# Fitting an antibody to a plant NAC domain

The antibody Fv studied here covers a mixed surface on a NAC domain-containing protein from a flowering plant: acidic side chains beside a hydrophobic patch, flanked by loops bearing threonine and arginine. All structures and binding effects are model predictions, untested by experiment.

Target: MEGLPPGFRFFPTEEELVSFYLRNKLEATREALLGQIQRVISVLDIYEFDPWDLPQFAADLCHADPEQWFFFIPMQDSEYHGGRPRRLTTTGYWKATGSPGFVYSSNRIIGLKRTMVFYTGRTPNGMKTEWKMNEYKAIEGAASSPQEIPVAPRHEFSVCRVYKKTKTLRSFDRRPM

Starting design: VH: EVKLHQSGAELVNPGASVKISCKAPGYNLTVSLVEWVKQRPGHGLEWIGEILILANLINYNEKFKDKATFTADTSSNTAYMQLSSLTSDDSAVYYCAKSNLFYWGQGTTVTVSS VL: DIELTQSPSSMYASLGERVTITCKASQDIRGALNWFQQKPGKSPKTLIYHADYLDDGVPSRFSGSGSGQDYSLIISSLEFEDMGIYYCLQFLKKPFTFGGGTKLELK

Numbering is sequential along each chain, with no antibody scheme applied. Each step alters the parent, the best design so far.

## Step 1

Problem: What is the effect of heavy-chain L57->Q + N100->R with light-chain Y53->H?

Solution: Computed binding goes up sharply, making this the parent. In CDR-H3, N100 only grazes the target, whereas arginine hydrogen-bonds to the backbone of target Y47, E48 and L88. Its long reach and multiple donors suit backbone carbonyls and may explain the gain, though no substitution is isolated. Heavy-chain Q57 still rests on target F57; light-chain H53 keeps target L88 but loses T123.

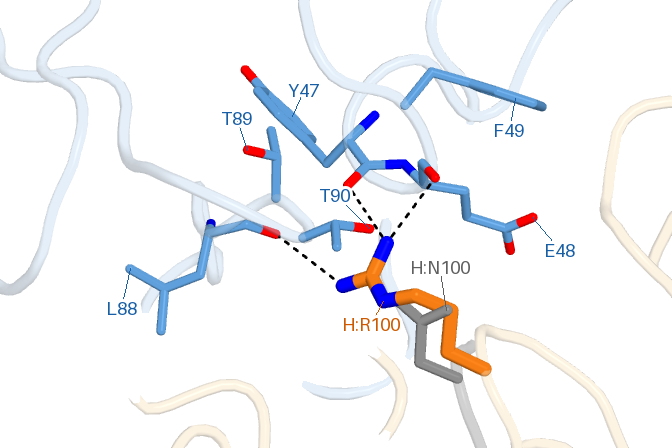
Heavy-chain N100->R near target Y47, E48 and L88, with the old side chain gray, the new orange and target residues blue. In every panel, a dashed line is a polar contact in that particular model; some don't hold up in repeat predictions, and the text doesn't count them.

## Step 2

Problem: How does heavy-chain F102->Y fare with light-chain G31->V + Y49->W + D52->N?

Solution: It is far inferior by the score, so the parent stays. Neutral light-chain N52 forfeits the salt bridge to target R122, and framework W49 loses target R86. These losses may outweigh a hydrogen bond from heavy-chain Y102 to target R86 and new packing by light-chain V31.

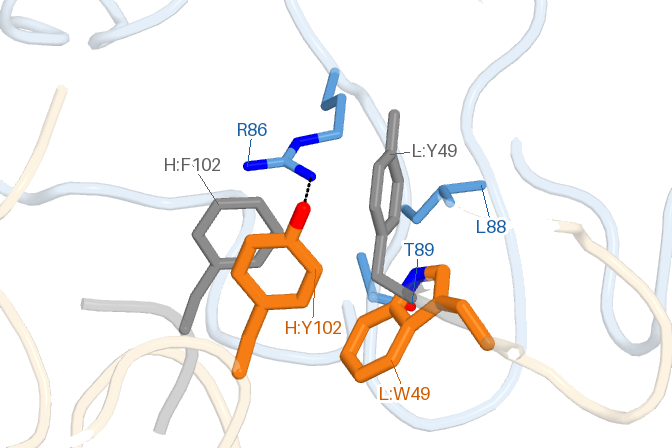
Light-chain Y49->W and heavy-chain F102->Y near target R86 and L88.

## Step 3

Problem: What follows from heavy-chain L54->I + Y103->S with light-chain F91->V?

Solution: The set is predicted to be very harmful and is dropped. Heavy-chain Y103 lies against target D77 and hydrogen-bonds to target R86; serine, probably too short, does neither. Heavy-chain K98 also loses its salt bridge to target D45.

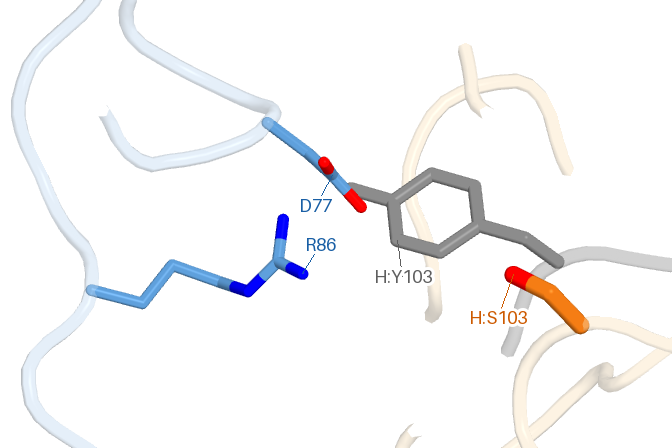
Heavy-chain Y103->S near target D77 and R86.

## Step 4

Problem: What about heavy-chain Y27->N + V31->L + S99->T with light-chain D52->S?

Solution: Computed binding goes down steeply, and the parent stands. In the parent, heavy-chain Y27, V31 and S99 hydrogen-bond to target D77, D45 and E48 respectively, while light-chain D52 pairs with target R122. The variant cannot be placed reliably, so contacts cannot identify the cause.

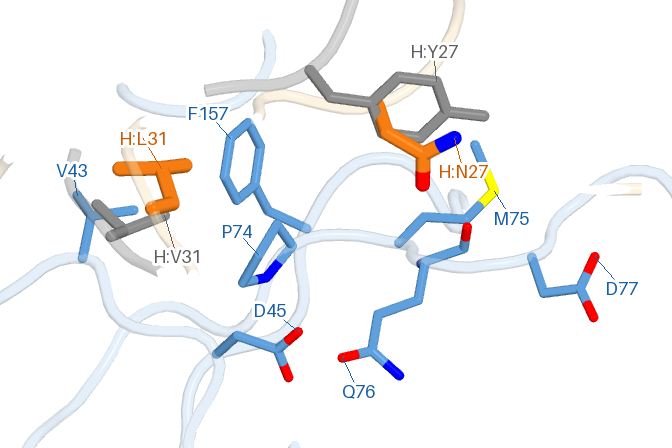
Heavy-chain V31->L + Y27->N with target V43, D45 and D77.

## Step 5

Problem: How does heavy-chain Y27->W + L52->I with light-chain Y49->W compare?

Solution: It is much inferior by the score and is discarded. The parent's heavy-chain L52 nestles against hydrophobic target L44, F49 and F57. Different branching there, or the bulky tryptophans, might spoil the fit, but the modelled complex is too uncertain to tell.

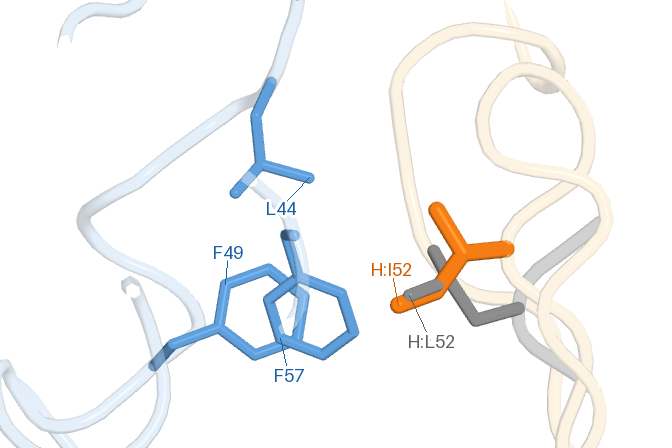
Heavy-chain L52->I with target L44, F49 and F57.

## Step 6

Problem: What does heavy-chain L54->K with light-chain L92->W do?

Solution: The pair is predicted to be beneficial and is carried forward. Both leucines merely skim the target. In CDR-H2, lysine hydrogen-bonds to target S42 and the V43 backbone, which leucine's side chain cannot do. In CDR-L3, the broad tryptophan ring settles on target T91. Either could supply the gain.

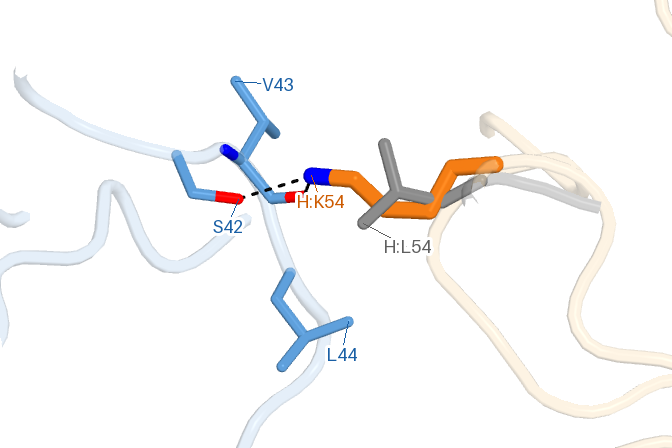
Heavy-chain L54->K near target S42, V43 and L44.

## Step 7

Problem: What happens with heavy-chain L33->K + R100->L?

Solution: Computed binding goes far down, and neither is kept. Heavy-chain K33 retains its backbone bond to target E48 and its contact with target F49. Leucine, however, cannot donate arginine's hydrogen bonds to the target backbone, the likelier cause.

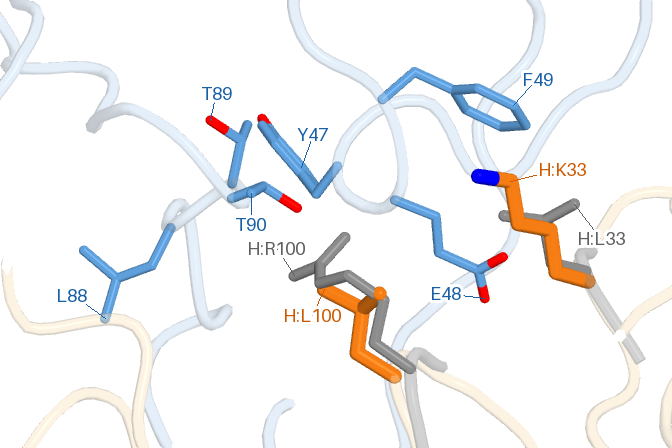
Heavy-chain R100->L + L33->K near target Y47, E48, F49 and L88.

## Step 8

Problem: How does heavy-chain S32->Y + A55->Y + S99->T + Y103->L fare?

Solution: It is predicted to be strongly deleterious and is set aside. Heavy-chain positions 32, 99 and 103 lose hydrogen bonds to target D45, E48 and D77 respectively. New bonds from heavy-chain Y55 to target S42 and the F57 backbone apparently cannot compensate.

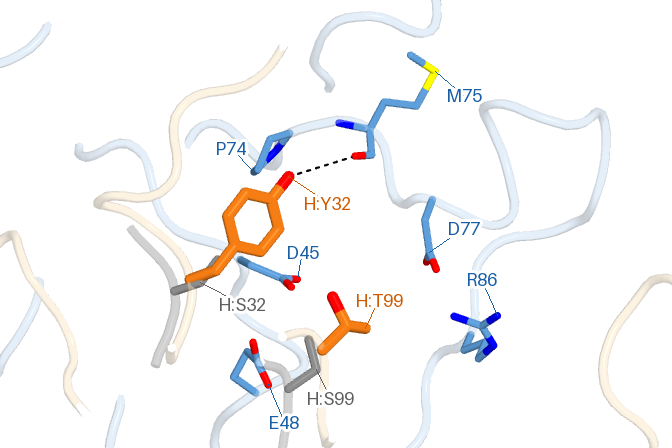
Heavy-chain S32->Y + S99->T near target D45, E48 and P74.

## Step 9

Problem: What results from heavy-chain N28->G + V31->S with light-chain R30->K + W92->Y?

Solution: The variant is inferior by the score, so the parent remains. Heavy-chain S31 adds a hydrogen bond to target D45, but light-chain Y92 loses tryptophan's packing against target T91, which may matter more. The other substitutions change little at the interface.

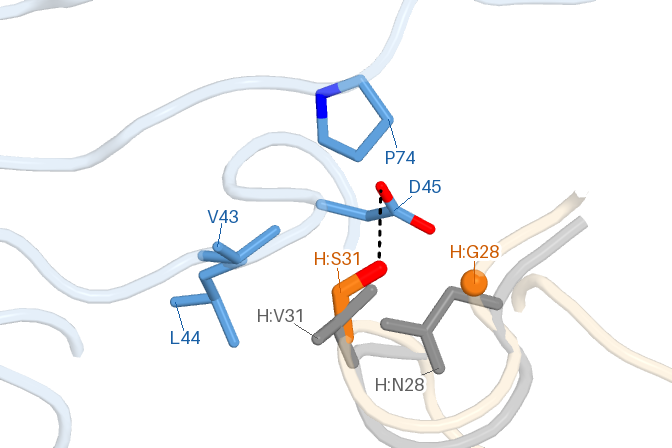
Heavy-chain V31->S + N28->G with target V43, L44 and D45.

## Step 10

Problem: What about heavy-chain Y27->L + L33->K + S99->G + Y103->R?

Solution: Computed binding goes up, and this becomes the parent. Heavy-chain R103 trades tyrosine's hydrogen bonds for a salt bridge to target D77, a plausible benefit despite positive target R86 nearby. Heavy-chain L27 loses target Y80, and G99 gives up a hydrogen bond to target E48. The presence of heavy-chain K33 here suggests that R100->L is the main liability in step 7.

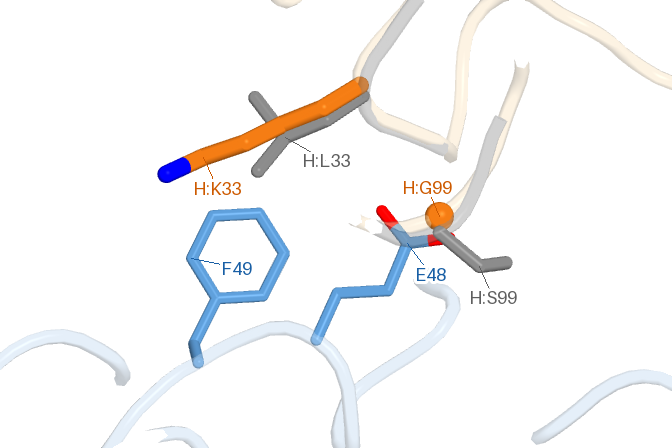
Heavy-chain L33->K + S99->G near target E48 and F49.

## Step 11

Problem: What is the effect of heavy-chain L52->F + R103->T with light-chain H53->N?

Solution: The combination is predicted to be harmful and is dropped. Heavy-chain F52 adds contact with target L44, but T103 offers target D77 a hydrogen bond without an opposing charge. Light-chain N53 also largely withdraws from target L88. Either loss could contribute.

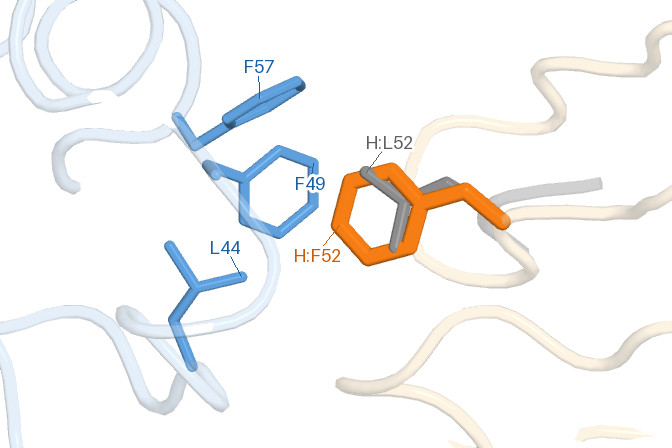
Heavy-chain L52->F near target L44, F49 and F57.

## Step 12

Problem: How does heavy-chain K54->V + Q57->F + G99->A with light-chain G31->D compare?

Solution: By the score it is far inferior, leaving the parent unchanged. The nonpolar replacements at heavy-chain 54 and 57 lose hydrogen bonds to target S42, V43 and Q56, suggesting that the hydrophobic patch's rim prefers polar partners. A salt bridge from light-chain D31 to target R122 does not rescue the set.

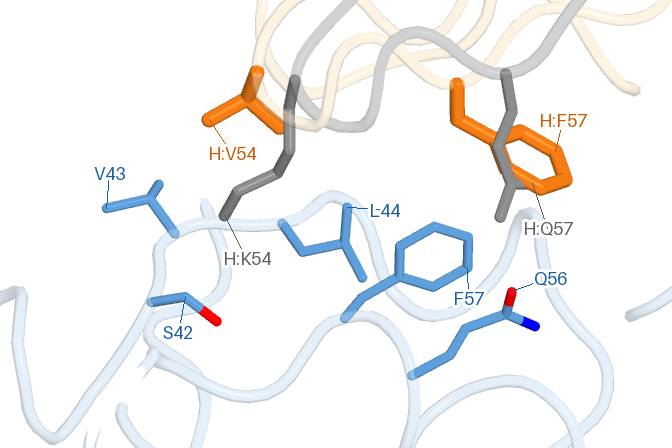
Heavy-chain K54->V + Q57->F near target S42, V43, Q56 and F57.

## Step 13

Problem: What does heavy-chain R100->T with light-chain F91->Y do?

Solution: Computed binding goes down sharply, and the pair is discarded. Light-chain Y91 still meets target T90, but heavy-chain T100 makes no lasting contact. Although polar, threonine seems too short to reach the backbone groups that arginine bridges.

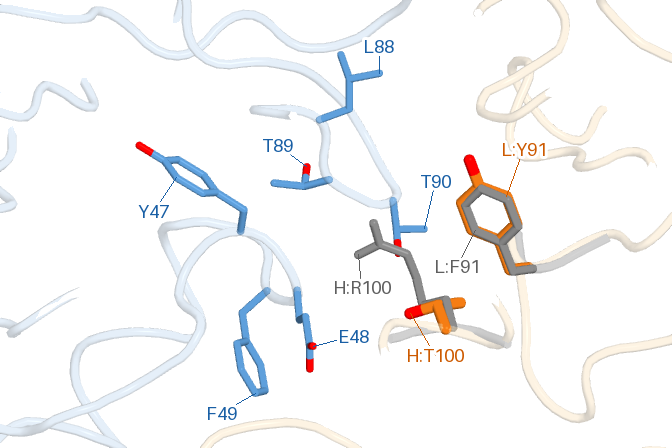
Heavy-chain R100->T and light-chain F91->Y near target Y47, E48, L88 and T90.

## Step 14

Problem: What follows from heavy-chain V31->A + R103->Q with light-chain G31->Y + F91->V?

Solution: The set is predicted to be highly deleterious, so the parent stays. Heavy-chain A31 preserves valine's contacts, but Q103 loses the salt bridge to target D77. Light-chain V91 scarcely reaches target T90, and while light-chain Y31 leans on target R122, the G66 backbone loses its bond to that arginine. The cost may be shared.

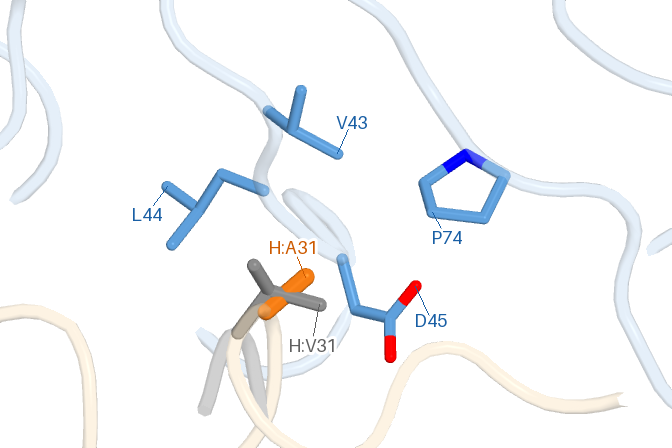
Heavy-chain V31->A near target V43, L44 and D45.

## Step 15

Problem: What happens with heavy-chain K54->F + F102->W + R103->Y?

Solution: Computed binding goes down greatly, and none is kept. Heavy-chain F54 exchanges hydrogen bonds for packing against target F57, Y103 touches target D77 without a salt bridge, and W102 stays on target R86. Aromatic bulk appears a poor substitute for the lysine and arginine.

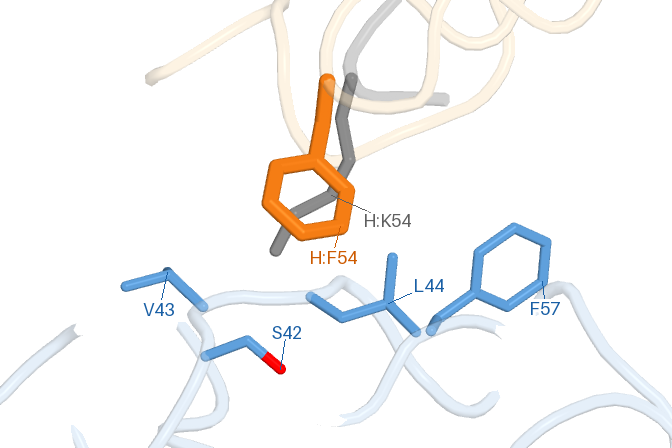
Heavy-chain K54->F near target S42, V43 and F57.

## What this target wants

The best design overall comes from step 10 and is far superior to the start by the score. It carries heavy-chain Y27->L + L33->K + L54->K + L57->Q + S99->G + N100->R + Y103->R and light-chain Y53->H + L92->W.

Final design: VH: EVKLHQSGAELVNPGASVKISCKAPGLNLTVSKVEWVKQRPGHGLEWIGEILIKANQINYNEKFKDKATFTADTSSNTAYMQLSSLTSDDSAVYYCAKGRLFRWGQGTTVTVSS VL: DIELTQSPSSMYASLGERVTITCKASQDIRGALNWFQQKPGKSPKTLIYHADHLDDGVPSRFSGSGSGQDYSLIISSLEFEDMGIYYCLQFWKKPFTFGGGTKLELK

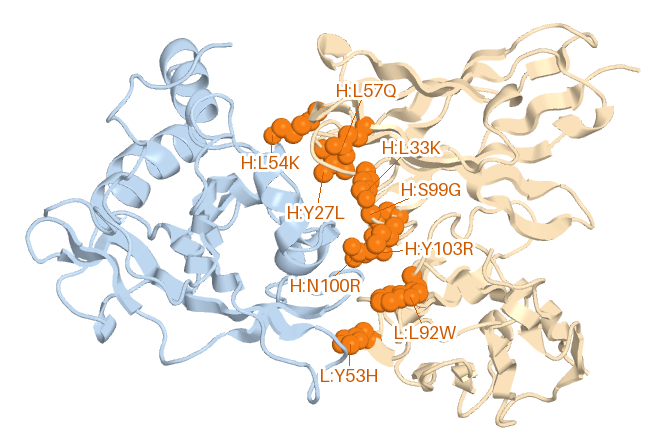
The final complex, with the target pale blue, the binder pale orange and side chains that differ from the start as orange spheres.

The predictions favor long, positive heavy-chain side chains: R100 bridging the backbone of target Y47, E48 and L88, K54 reaching target S42 and V43, and R103 pairing with target D77. Heavy-chain K98, never varied, pairs with target D45 and E48. Heavy-chain L52 supplies hydrophobic cover for target F49 and F57, with polar Q57 at the rim.

On the light chain, they favor acidic D52 opposite target R122, aromatic Y49 against target R86 and L88, and the rings of F91 and W92 over target T90 and T91.

They argue against shortening or neutralizing heavy-chain 54, 100 and 103, removing the light-chain D52 charge, or shrinking light-chain 91 and 92. Because substitutions always come in groups, each preference is an inference, best supported for heavy-chain R100.